Side chains at the interface of a minibinder and a DUF7008 protein

The target is a DUF7008 domain-containing protein from Actinomycetes, possibly just one domain of it: MIALQEELDWQVYRLYDLLADELTAPAEVVPELKLGERAFEIVLARRIAAGEAESEWFVRHRSTPITELPEHWPAEYRAVVEKRIAVIESNRSLALIERPECKRRWSTEG

The starting design is a helical minibinder of 91 residues: HEEEEEEEWIVKRLLKEIEEKLKEVEKRFENAKGEEDLFELIAELMELLREVKLLNMLMPRKGGSNYSEFKRLEKRIKQLLKKVIKKWAKD

The site on the target combines two helical stretches, L8 to Y16 and R92 to I97, with nearby D17 and L18 and a segment from R99 to W106 that is rich in positive charge. The binder meets it with its second and third helices. All structures and binding effects here, however plausible, are computed predictions and have not been measured. Each round makes one or two swaps in the baseline, the best design so far, and is judged against it.

Round 1 swaps L to R at position 49. Once this swap is made, the binder is predicted to hold the target far more loosely. Binder L49, in the second helix, rests against target V12 and Y16, and with arginine there the complex cannot be modelled reliably. A charged group is probably hard to accommodate on this nonpolar patch.

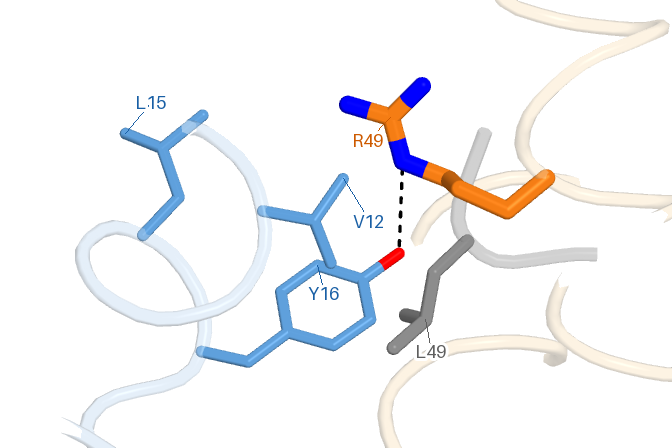
L to R at binder position 49, with the old side chain in gray, the new one in orange and target V12, L15 and Y16 in blue. Dashes in these pictures mark polar contacts in a single prediction; a bond that most other predictions lack is treated as absent in the text.

Round 2 swaps E to Y at position 47 and I to T at position 85. According to the prediction, this variant binds far worse than the baseline. Binder E47 has no lasting contact with the target, while I85, in the third helix, lies against target S93, L96 and I97. Threonine offers less nonpolar surface, but the variant has no dependable placement, and neither swap can be singled out.

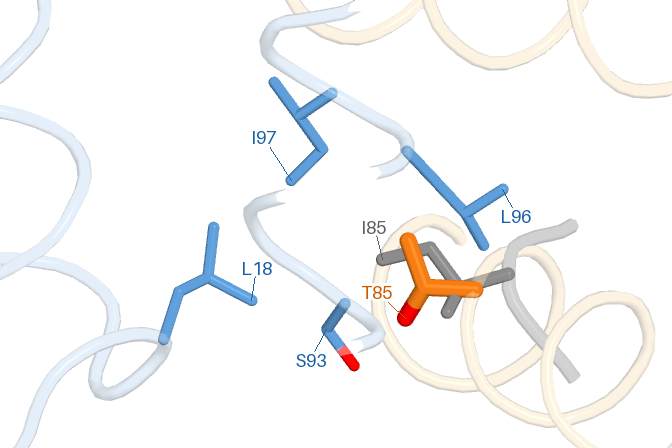
I to T at binder position 85, with target L18, S93, L96 and I97.

Round 3 swaps M to V at position 46 and E to L at position 74. With these changes, predicted affinity falls. Binder M46 reaches target V12, Y13 and I97, whereas the shorter valine only grazes I97. Leucine at binder position 74 still touches target Y16 but cannot make the glutamate's hydrogen bond to it. Either loss could contribute.

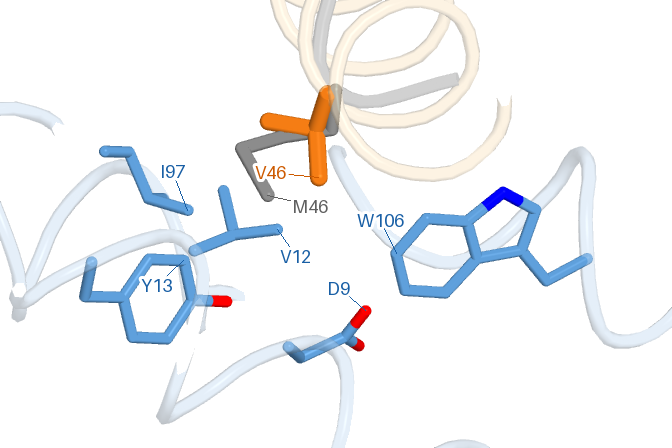
M to V at binder position 46, with target D9, V12, Y13, I97 and W106.

Round 4 swaps F to T at position 39. This appears to impair modelled binding severely. The ring of binder F39 spreads across target L96, R99, E101 and C102, and the threonine variant finds no convincing fit. A small side chain presumably cannot cover so broad a surface.

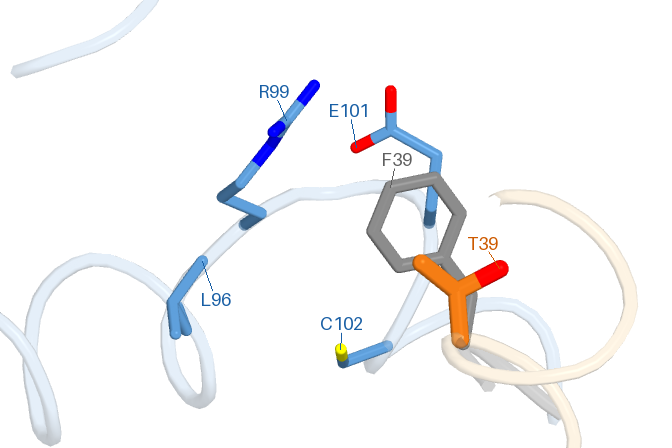
F to T at binder position 39, with target L96, R99, E101 and C102.

Round 5 swaps E to D at position 40. With aspartate in place, the binder is expected to bind about as before. Both acids form a salt bridge with target R104, whose long, flexible side chain can probably adjust to a shorter partner. The baseline keeps E40.

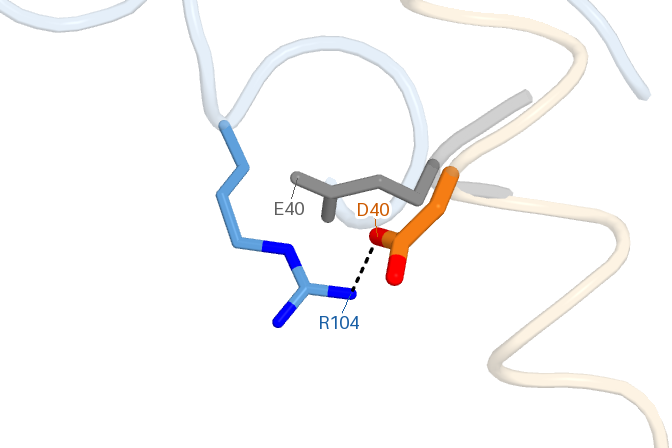
E to D at binder position 40, with target R104.

Round 6 swaps E to R at position 47, this time with no other change. The prediction has this variant binding far worse than the baseline. No trustworthy complex emerges, although the original glutamate has no regular partner on the target. Binder position 47 lies near target R104 and R105, so giving up a negative charge there may be costly.

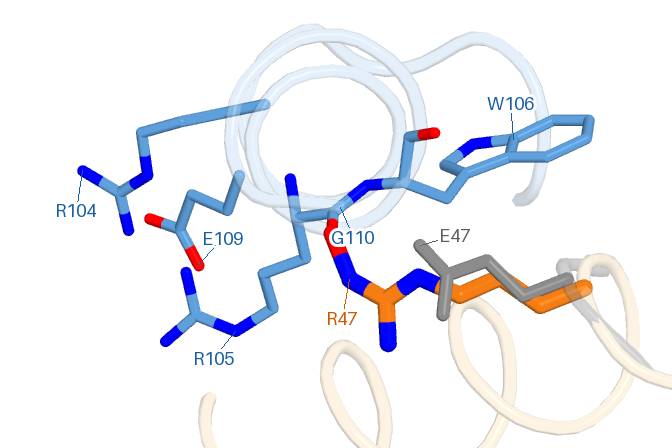
E to R at binder position 47, with target R104, R105, W106, E109 and G110.

Round 7 swaps L to D at position 49. In this case, computed affinity drops steeply. As with arginine, the leucine's contact with target V12 and Y16 gives way to an uncertain binding mode. Charges of both signs fare badly, which suggests that this position needs nonpolar character.

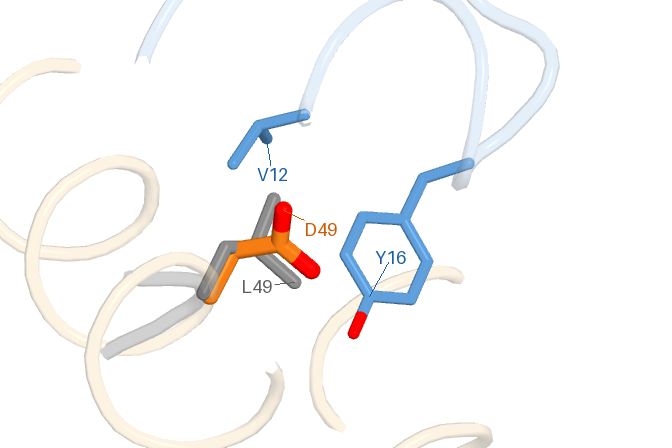
L to D at binder position 49, with the variant laid onto the earlier design's pose beside target V12 and Y16.

Round 8 swaps R to L at position 50. The swap appears to weaken predicted binding. Binder R50 both leans on target L8 and forms a salt bridge with target D9, and leucine keeps only the L8 contact. Elsewhere, binder K53 loses touch with target L8, and binder E47 gains a salt bridge to target R105. The lost pairing with D9 is a likely cause of the decline.

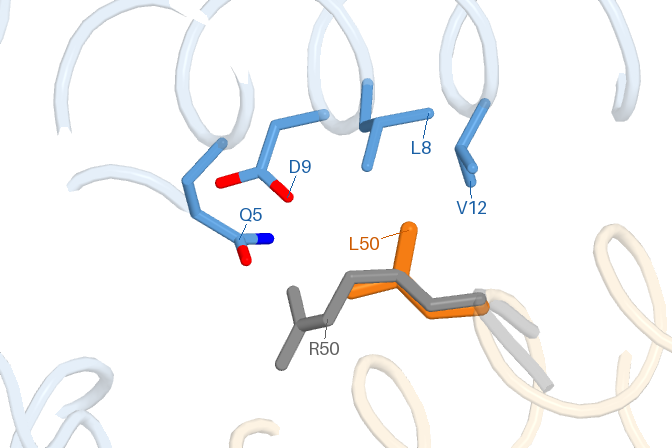
R to L at binder position 50, with target Q5, L8, D9 and V12.

Round 9 swaps L to M at position 81. Once methionine is adopted, the binder is predicted to grip the target far more tightly. Old and new side chains both touch target L18 from the third helix, and binder M46 now also reaches target D9. The flexible, unbranched methionine may let the helices seat better, though the contacts alone hardly explain so large a gain. The M81 design becomes the baseline.

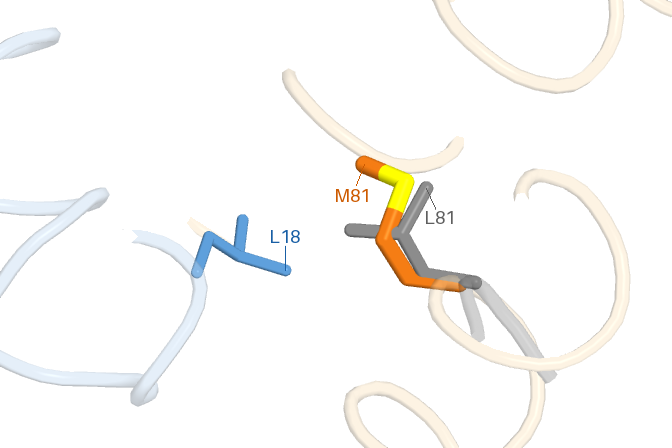
L to M at binder position 81, with target L18.

Round 10 swaps M to I at position 81. According to the model, this variant binds far worse than the new baseline. Isoleucine still meets target L18, but binder M46 loses its contacts with target D9 and V12. Leucine, methionine and isoleucine are all nonpolar and similar in size, so shape is the likely difference, with branching perhaps disturbing the fit further along the interface.

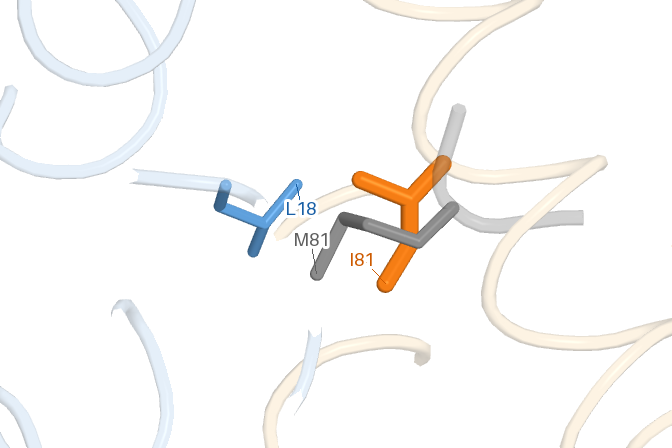
M to I at binder position 81, with target L18.

Round 11 swaps F to V at position 39 and M to I at position 46. With this pair, affinity is expected to fall sharply. In the baseline, binder F39 covers the patch around target L96 and C102, and binder M46 spans target D9, V12, Y13 and I97. The variant cannot be placed with any certainty. Both replacements have less reach, echoing rounds 3 and 4, but their effects cannot be separated.

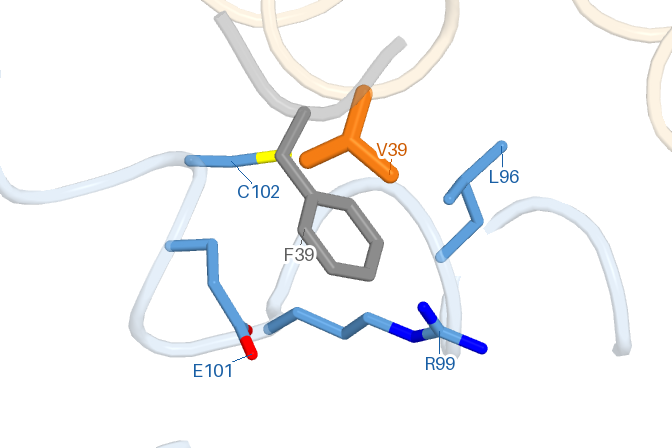
F to V at binder position 39, with target L96, R99, E101 and C102.

Round 12 swaps R to E at position 50 and K to I at position 78. Together they appear to do great harm to predicted binding. Binder E50 keeps the contact with target L8, hydrogen bonds to target Q5 and avoids the arginine's closeness to the positive target K103. However, it sets a negative charge beside target D9. Binder I78 still touches target Y16 but loses the salt bridge that K78 makes with target D17 in this baseline. A new contact between binder K82 and target L18 evidently does not compensate, and either swap could be responsible.

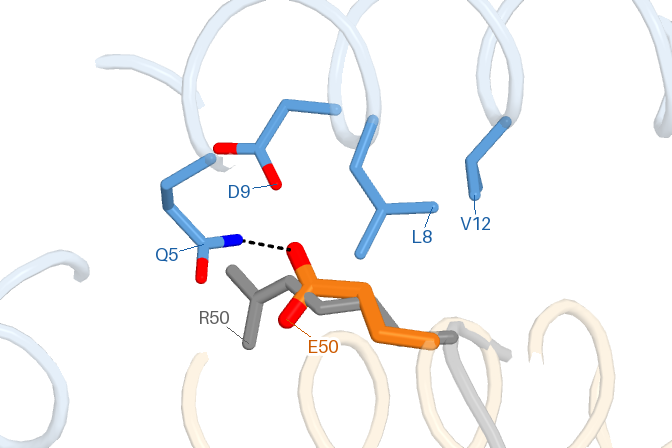
R to E at binder position 50, with target Q5, L8, D9 and V12.

Round 13 swaps E to L at position 47. Once leucine is in place, modelled binding is far looser. Neither side chain has a persistent contact with the target, so the contacts do not explain this. Since a neutral replacement fares badly as well as a positive one, the acid itself may matter, perhaps through longer-range attraction to the target's arginines.

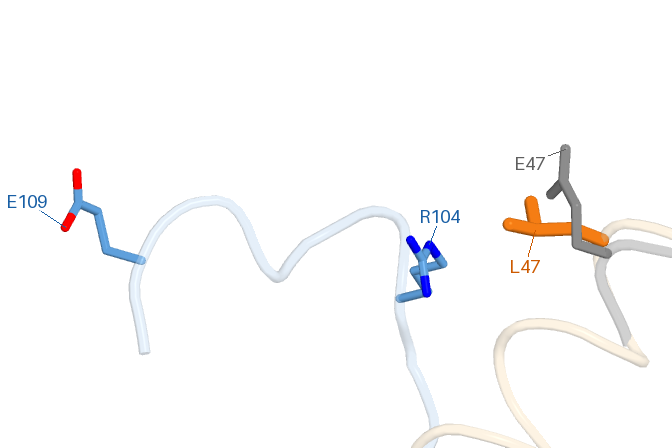
E to L at binder position 47, with target R104 and E109.

Round 14 swaps R to D at position 50. The prediction puts its binding far below the baseline's. Like glutamate, aspartate touches target L8 and hydrogen bonds to target Q5, while sitting near the like-charged target D9. Binder L54 gains contact with target L8, and binder A89 loses contact with target R92. This single swap supports the inference from leucine: removing the positive charge beside D9 is costly, and reversing it seems more so.

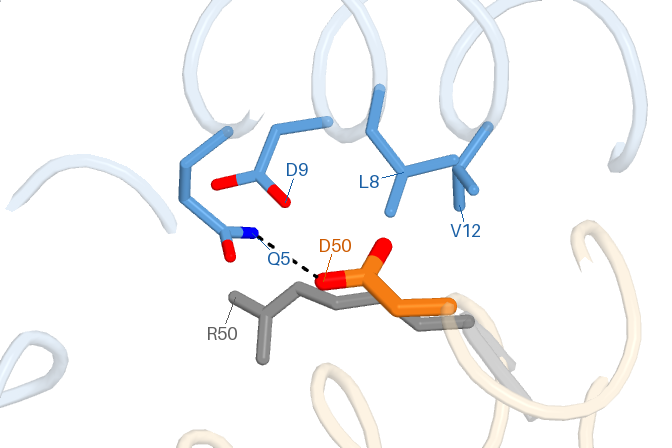
R to D at binder position 50, with target Q5, L8, D9 and V12.

Round 15 swaps E to K at position 44. Here, predicted affinity stays about level. Binder E44 lies against target R105 and forms a salt bridge with it, while lysine makes no consistent contact. Binder A89 again loses target R92, but binder E36 picks up a salt bridge with target R104, which may offset the losses. Not every salt bridge in a model is essential. The baseline retains E44.

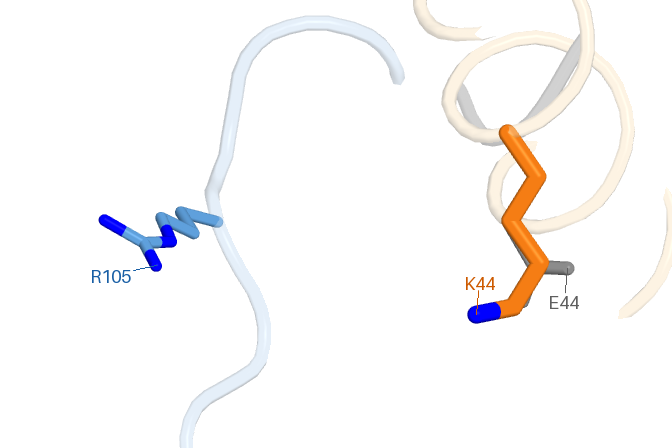
E to K at binder position 44, with target R105.

Round 16 swaps I to V at position 42 and L to T at position 45. The pair appears to improve predicted binding. Binder V42 touches target L96, I97 and C102, just as isoleucine does, and binder position 45 has no regular target contact before or after. Binder L54 gains contact with target L8. Smaller side chains may let the second helix settle differently, but neither swap can be credited alone. Both are carried into the new baseline.

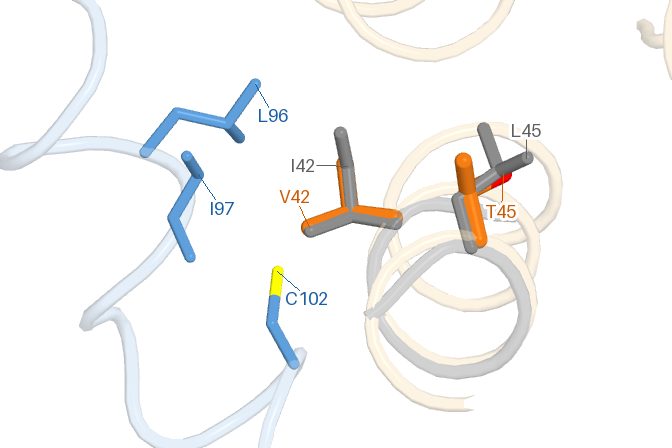
I to V at binder position 42 and L to T at position 45, with target L96, I97 and C102.

Round 17 swaps E to W at position 3. With tryptophan there, the binder is expected to hold the target much as before. The position is in the binder's first helix, away from the site, and neither residue engages the target. The swap is not kept.

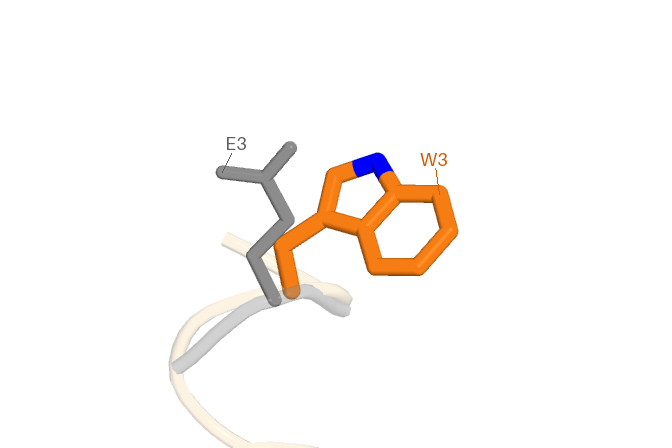
E to W at binder position 3, with no target residue close enough to be drawn.

The best design overall comes from round 16 and differs from the start by V42, T45 and M81. It is predicted to bind far better than the starting design, and its interface is modelled with confidence.

Its sequence is: HEEEEEEEWIVKRLLKEIEEKLKEVEKRFENAKGEEDLFELVAETMELLREVKLLNMLMPRKGGSNYSEFKRLEKRIKQLMKKVIKKWAKD

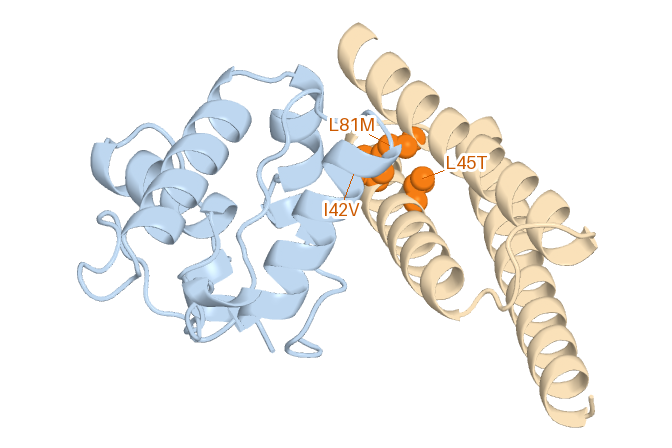
The final complex, with the target in pale blue, the binder in pale orange and the side chains that differ from the start as orange spheres.

For this target, the predictions favor a nonpolar core on the binder's second and third helices. They favor a large ring at binder position 39 over target L96 and C102, leucine at 49 against target V12 and Y16, and methionine over either branched alternative tried at 81, beside target L18. Valine serves at binder position 42, at least alongside T45. Binder M46, E74, K78 and I85 also carry contacts and look worth keeping, though they are only ever changed in paired swaps.

Around that core, the predictions favor arginine at binder position 50, facing target D9, and glutamate at 47, near the target's arginines. Either acid suits binder position 40, and position 44 tolerates a charge reversal. The changes they disfavor are a small side chain at 39, a charge at 49, isoleucine at 81, an acid at 50 and loss of the acid at 47.